Scientist: The target is pyrimidine/purine nucleoside phosphorylase from Synergistales.

Target sequence: MSEFINSVDVKVKVNIYCDGKVQSRTLRYPDGKTQTLGVYLPGEFEFHSDGPEKVVMTAGAVEVLFPGDKGWRLVETGGCYDVPANTVFKVRCSEISEYICDFL

Starting nanobody, numbered sequentially along its chain: QLQLQESGPGLVKPSETLSLTCTVSGGSISDEELAWGWIRQPPGKGLEWIGHIYANLKAKYEPSLENRVTISVDTSKNQFSLKLSSVTAADTAVYYCARKELDPGAIHRGQGTLVTVSS

Structure prediction before any mutation:
């Protein structure tokens, strides 16, 4: 993973969720695709996806829980998780963790 | 402090319409950066998204339920509602109302209310 992302628009307004415990910055590529670079502070969070997403962990680690899962799945730095459309799922972490989310 | 309270009948007969209301306190349902919706959990299964409605009153529904579901808003009461028509035993579940923060879609659920579909 490159240290820098080049030639993108950066949205000035930050996305702040969960009382500040989840924060992300939106990037827009020349072809119109968007992604977010984000941070989870320690906590447990619940999300709903509008469309499919791919999330890559770039620092720290999270555990994820999707509908039908028997238990939490650990996703470490360098790992990823896929989110189906229209899905309610949970993410938790005990350390500050960073991610890149692609909206597919 | 945001609070979401589900209300409505806990027992609904097959083929009838399930109707629930969510009363919101500690926030406004007219906030353009939020959406409001419903999630359910059938016995022994995972959470299932039903749908949500935006401040512009456009709604988005789970495709498999789309033909039976309506979510509505009453801004004067700071409430939103669920109607699910033609219910069967498969619609028995704990129903949660929820607030959704913008993408990636962080949610805050109410405590839930059990609705049983039984003759």
């Amino acid at each position: 993973m490159s240290e820098f992302i080049n030639s993108v628009d950066v949205k000035v307004k930050v996305n702040i969720y969960c009382d500040g415990k989840v924060q992300s910055r939106t990037l827009r590529y020349p072809d119109g695709k968007t992604q977010t670079l984000g941070v989870y502070l320690p906590g447990e969070f619940e999300f709903h996806s509008d469309g499919p997403e791919k999330v890559v962990m770039t620092a720290g680690a999270v555990e994820v829980l999707f509908p039908g899962d028997k238990g939490w799945r650990l996703v470490e730095t360098g790992g990823c998780y896929d989110v189906p459309a229209n899905t309610v799922f949970k993410v938790r972490c005990s350390e500050i963790s960073e991610y890149i989310c692609d909206f597919l | 402090q945001l609070q979401l309270q589900e209300s409505g009948p806990g027992l609904v007969k097959p083929s009838e319409t399930l109707s629930l209301t969510c009363t919101v306190s500690g926030g406004s349902i007219s906030d353009e950066e939020l959406a409001w919706g419903w999630i359910r959990q059938p016995p022994g299964k995972g959470l299932e998204w039903i749908g949500h409605i935006y401040a512009n009153l456009k709604a988005k529904y789970e495709p498999s339920l789309e033909n039976r579901v309506t979510i509505s808003v009453d801004t004067s009461k700071n409430q939103f509602s669920l109607k699910l028509s033609s219910v069967t035993a498969a619609d028995t579940a704990v129903y949660y109302c929820a607030r959704k923060e913008l993408d990636p879609g962080a949610i805050h659920r109410g405590q839930g209310t059990l609705v049983t579909v039984s003759s």

Colleague: All structures and outcomes here are computed predictions, not measurements.

Scientist: What does the first trial, H52→K/A106→F/I107→K in the binder's CDR2 and CDR3, do?

Colleague: Predicted binding is greatly reduced. Originally, binder H52 grazes target H48 and D50, A106 rests against target F47, and I107 pairs backbones with target E46 while contacting F47 and V88. The variant has no reliable placement. A charge in that partly hydrophobic site may hurt, but no mutation is isolated.

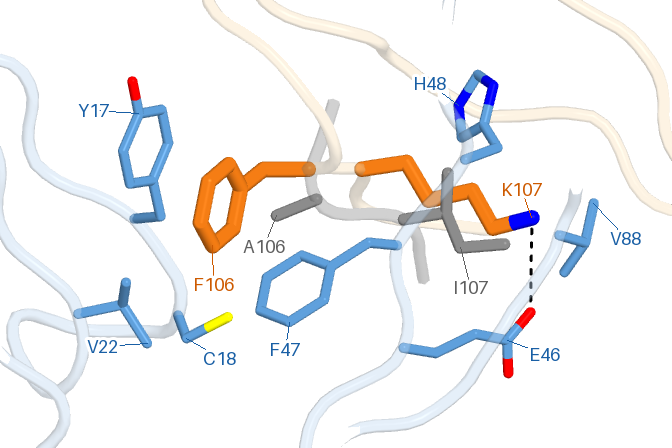
I107→K/A106→F near target E46, F47 and V88, with old side chains gray, new ones orange and target residues blue. The close-ups each come from a single predicted structure, whose polar contacts are dashed; the description keeps to bonds found in a majority of the models.

Scientist: And I29→V/A106→S, in CDR1 and CDR3?

Colleague: The modelled interaction gets stronger, making this the incumbent. Binder position 29 has no stable contact either way, and serine, still small, keeps alanine's packing against target F47. In the framework, E62 gains a hydrogen bond to target N86, while W49 takes over from I39 and I107 against target V88.

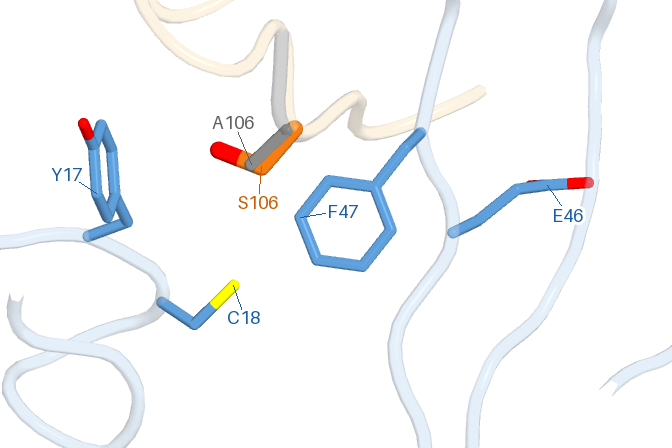
A106→S beside target Y17 and F47.

Scientist: What about tyrosines in those same loops, L34→Y/P104→Y?

Colleague: That is predicted to bind far worse. Binder position 34 stays off the target. Proline 104 lies against target Y17 and F47; tyrosine contacts Y17 and hydrogen-bonds to target N15. Binder E62 and E101 lose their hydrogen bonds to target N86 and C18, which may contribute.

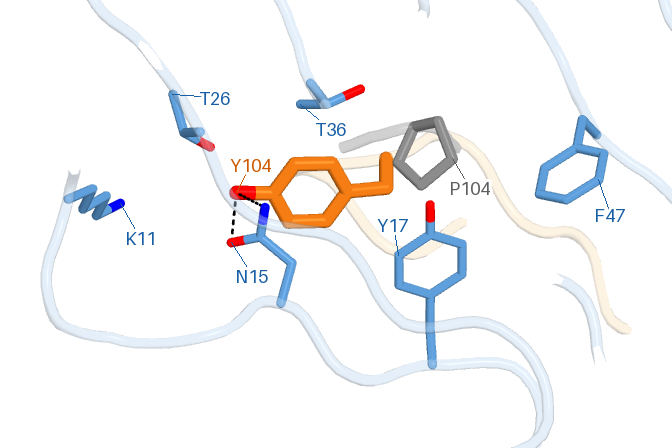
P104→Y near target N15, Y17 and F47.

Scientist: How does E33→V/K100→H/D103→L fare?

Colleague: Expected affinity falls sharply, with no dependable pose. In the incumbent, E33 forms a salt bridge with target K13, K100 bonds to target H48 and D50, and D103's backbone bonds to target Y17. Removing the charge pairs plausibly costs binding.

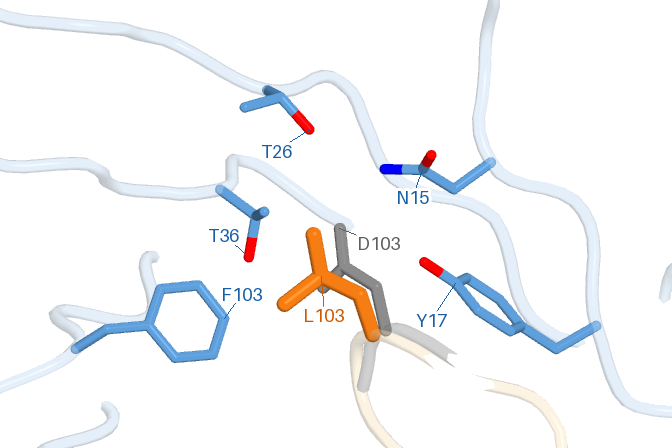
D103→L near target N15 and Y17.

Scientist: Take L57→G/L102→V/P104→Y, across CDR2 and CDR3.

Colleague: Predicted binding is improved, and all three carry forward. Binder position 57 has no steady contact, and 102 only brushes the target. Y104 trades proline's contact with target F47 for N15, keeping Y17. Binder I39 and I107 regain target V88, though the E33 and E62 bonds disappear. Tyrosine also appears in the losing L34→Y variant, so its companions evidently matter.

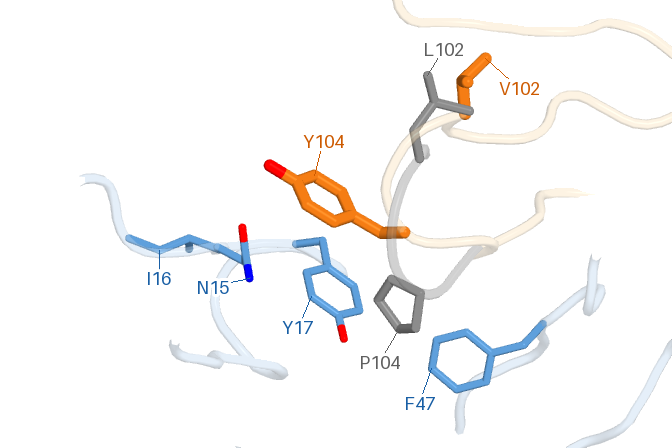
P104→Y/L102→V beside target N15 and Y17.

Scientist: What happens with K58→R/Y104→P?

Colleague: The modelled interaction gets weaker. Binder position 58, in CDR2, makes no lasting contact, while proline keeps target Y17 but loses N15. That suggests the broad tyrosine ring helps by spanning both.

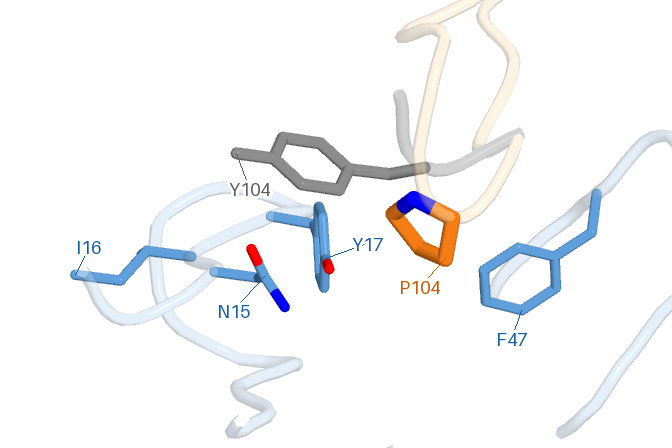
Y104→P near target N15 and Y17.

Scientist: And E33→D/Y104→P/S106→F?

Colleague: It is expected to reduce affinity greatly. Binder position 33 has no steady partner, and proline again loses target N15. Where serine meets only target F47, phenylalanine also reaches target Y17, C18, V22, Y40 and F45. The extra packing brings no rescue; the ring may crowd the site.

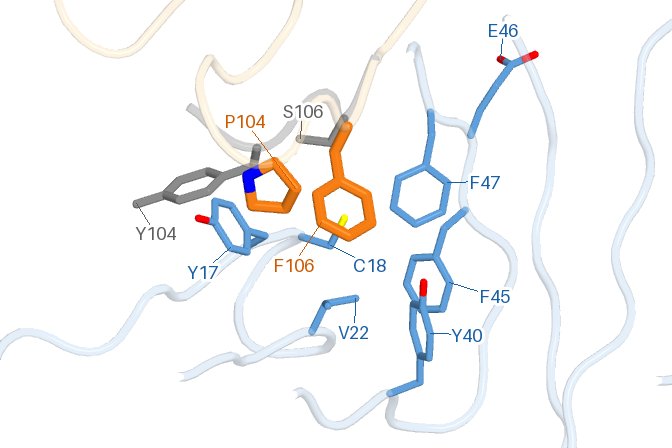
S106→F/Y104→P among target Y17, Y40, F45 and F47.

Scientist: What comes of N56→D/A59→T/K100→E?

Colleague: Predicted binding drops steeply. The two CDR2 positions stay out of contact. Glutamate at binder position 100 still hydrogen-bonds to target H48, but lysine's salt bridge to target D50 is gone, and the two acids probably repel.

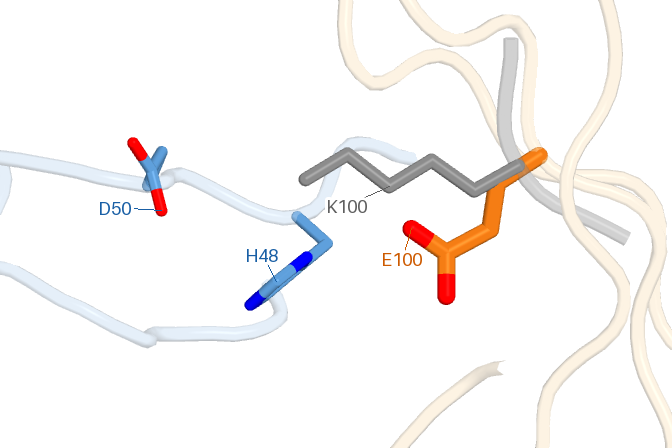
K100→E beside target H48 and D50.

Scientist: How about E101→R/Y104→D, both in CDR3?

Colleague: That is predicted to bind worse. Binder position 101 only skims the target with either charge. The short aspartate keeps target Y17 but loses N15, and binder I107 leaves target V88, so reduced packing may be responsible.

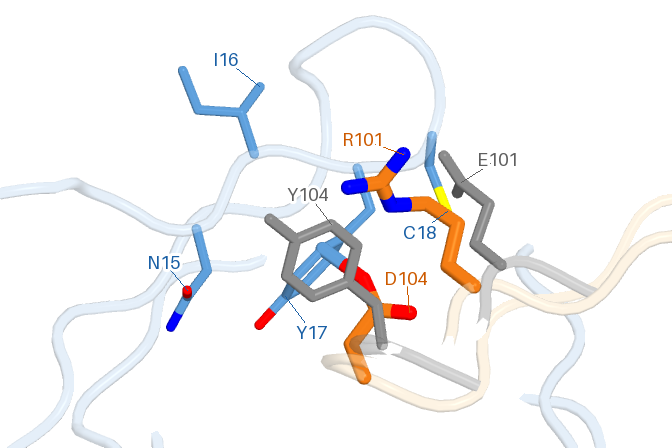
Y104→D/E101→R near target N15, I16 and Y17.

Scientist: And H52→Y/E101→L/Y104→K?

Colleague: The modelled interaction gets much weaker. Glancing contacts become firmer, with Y52 against target H48 and L101 against target Y17. K104 keeps tyrosine's partners and hydrogen-bonds to target N15. Binder W49 loses its hydrogen bond to target H48, and I107 leaves target V88, but the contacts do not clearly explain so large a drop.

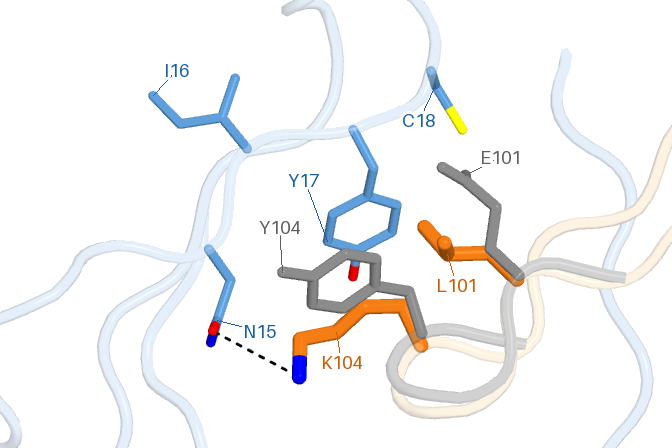
Y104→K/E101→L beside target N15 and Y17.

Scientist: What does E32→S/Y54→D/D103→E do, with a mutation in each CDR?

Colleague: It is expected to enhance affinity and becomes the incumbent. Binder D103 has no stable contact at this stage, whereas the longer glutamate forms a salt bridge with K11 on a target loop. That is a plausible cause, though not isolated. Binder S32 and D54 make no steady contact, and E62 regains its bond to target N86.

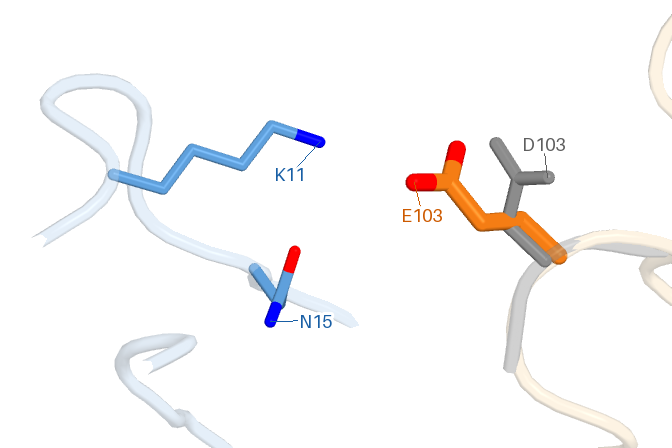
D103→E near target K11 and N15.

Scientist: Consider Y104→L/S106→G/I107→V, within CDR3.

Colleague: Predicted binding is greatly reduced. L104 keeps target N15 and Y17, and V107 keeps the backbone bond to target E46, but G106 only grazes target F47. Glycine may loosen the loop, and the smaller side chains may fit less snugly.

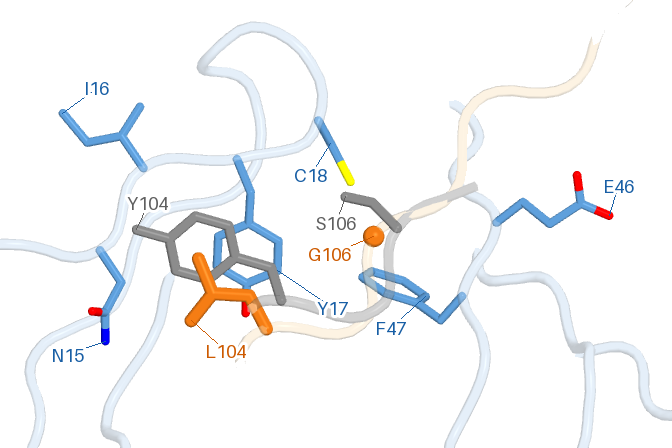
Y104→L/S106→G near target N15, Y17 and F47.

Scientist: What about E33→K/K100→E/I107→G?

Colleague: It is predicted to bind far worse, with no trustworthy placement. Binder E33 has no steady contact to lose, but the other mutations reverse the charge facing target D50 and remove the side chain lying against target E46 and F47. Either could be costly.

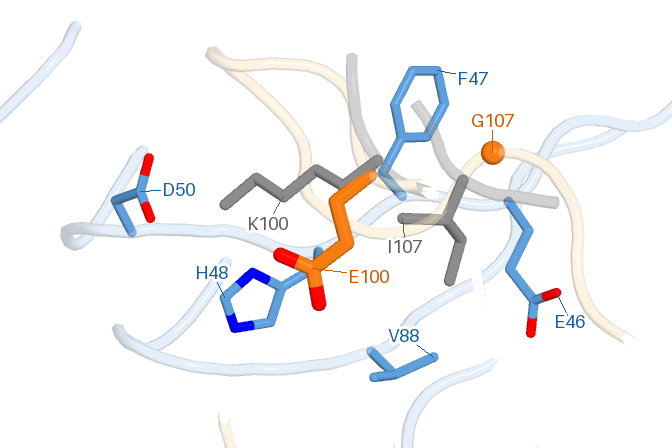
I107→G/K100→E, overlaid on the earlier design's pose, near target E46, F47 and D50.

Scientist: And K100→R/Y104→F/S106→I?

Colleague: The modelled interaction weakens greatly, and the binder shifts. R100 keeps the salt bridge to target D50 but loses the bond to H48. F104 moves from target N15 and Y17 to Y40, F47, F89 and Y99, while I106 pairs backbones with target H48. Binder E103 loses target K11. The added hydrophobicity may favor a different, poorer alignment.

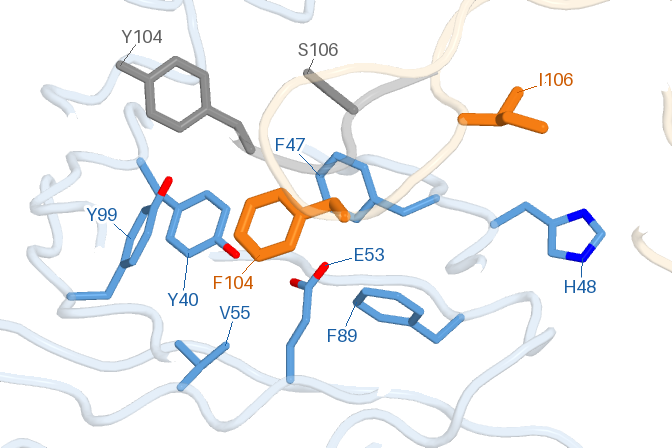
Y104→F/S106→I near target Y40, F47 and H48, with the old binder overlaid on the new pose.

Scientist: How does Y104→D/I107→L turn out?

Colleague: Expected affinity is much lower. L107 keeps isoleucine's contacts and adds target H48 and V88, but D104 again loses target N15, and binder W49 leaves target N86. Both aspartate variants fare badly, which casts suspicion on that mutation without clearing leucine.

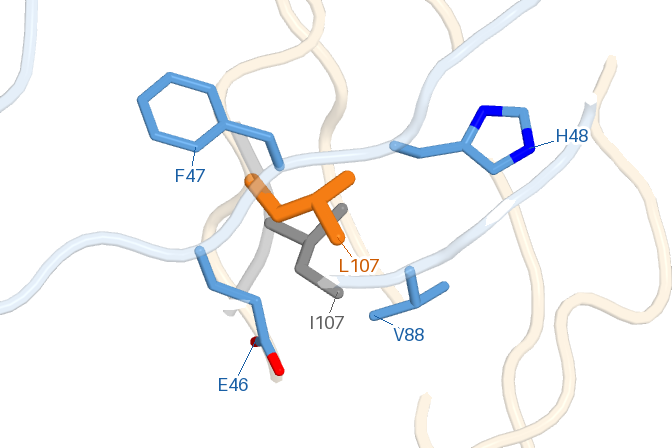
I107→L among target E46, F47, H48 and V88.

Scientist: What happens with E103→H/Y104→I/I107→R?

Colleague: Predicted binding falls a long way, and no reliable pose emerges. The binder gives up the acid facing target K11 and the ring against target N15 and Y17. Arginine also puts a charge where isoleucine meets target F47, probably a poor match.

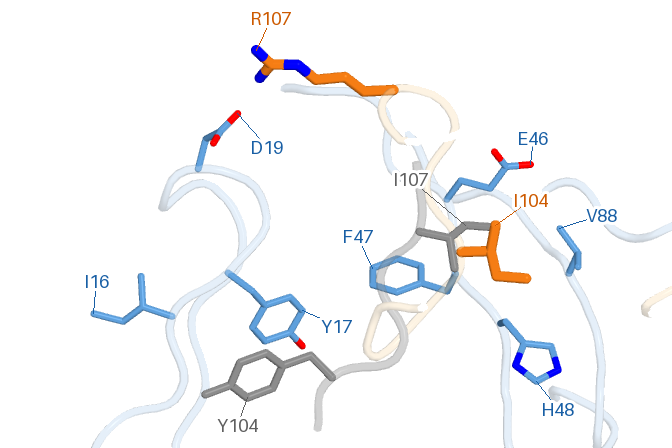
I107→R/Y104→I, overlaid on the earlier design's pose, near target Y17, E46 and F47.

Scientist: And G105→V/S106→T?

Colleague: That is predicted to bind much worse. V105 retains glycine's backbone bond to target H48 and adds contact with F47. T106 keeps target F47 and adds Y17 and C18, while binder W49 loses target N86. The contacts alone do not explain the loss; adjacent branched side chains may strain a tight fit.

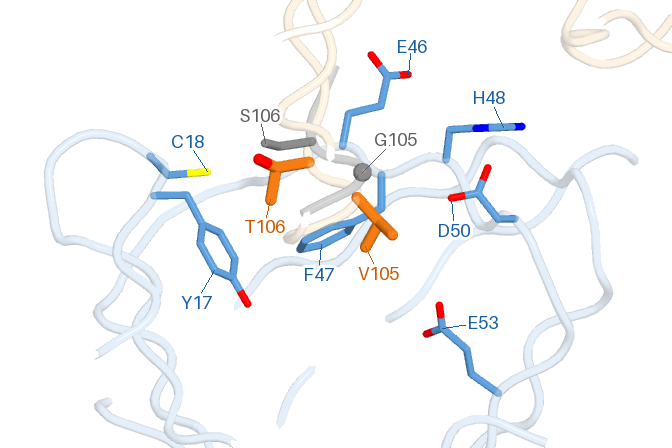
S106→T/G105→V beside target Y17, F47 and H48.

Scientist: Which design is best overall?

Colleague: The incumbent carrying I29→V/E32→S/Y54→D/L57→G/L102→V/D103→E/P104→Y/A106→S, which is predicted to bind far better than the start, with a confidently modelled interface.

Its sequence: QLQLQESGPGLVKPSETLSLTCTVSGGSVSDSELAWGWIRQPPGKGLEWIGHIDANGKAKYEPSLENRVTISVDTSKNQFSLKLSSVTAADTAVYYCARKEVEYGSIHRGQGTLVTVSS

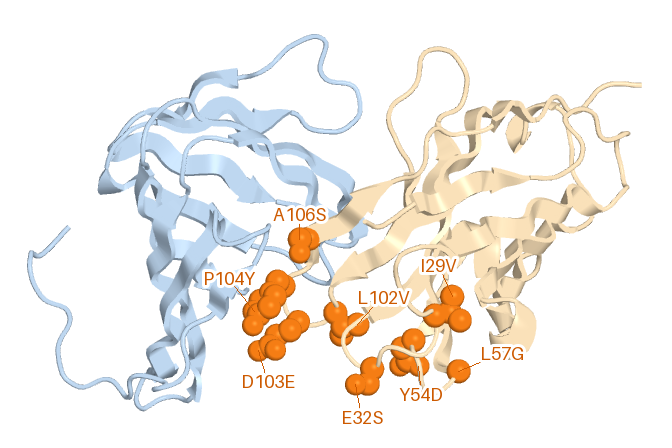
The final complex, with the target pale blue, the binder pale orange and side chains that differ from the start as orange spheres.

Scientist: So what does this target want from a binder?

Colleague: The predictions favor a CDR3 running along the target's strand, with binder G105 and I107 pairing backbones with target H48 and E46. They favor small residues at binder positions 105 and 106, hydrophobic isoleucine at 107 against target F47, and tyrosine at 104 across target N15 and Y17. Complementary charges complete the loop: binder K100 for target D50, and binder E103 for target K11.

The framework contributes too, though these positions are never varied: I39, L47 and W49 cover target V88, E62 bonds to target N86, and R109 pairs with target E46.

The predictions disfavor an acid at binder position 100, bulk at 105 or 106, glycine at 106 or 107, a positive charge at 107, and replacing Y104. Because the mutations always come in groups, these preferences are inferences, and extra contacts alone do not guarantee better predicted binding.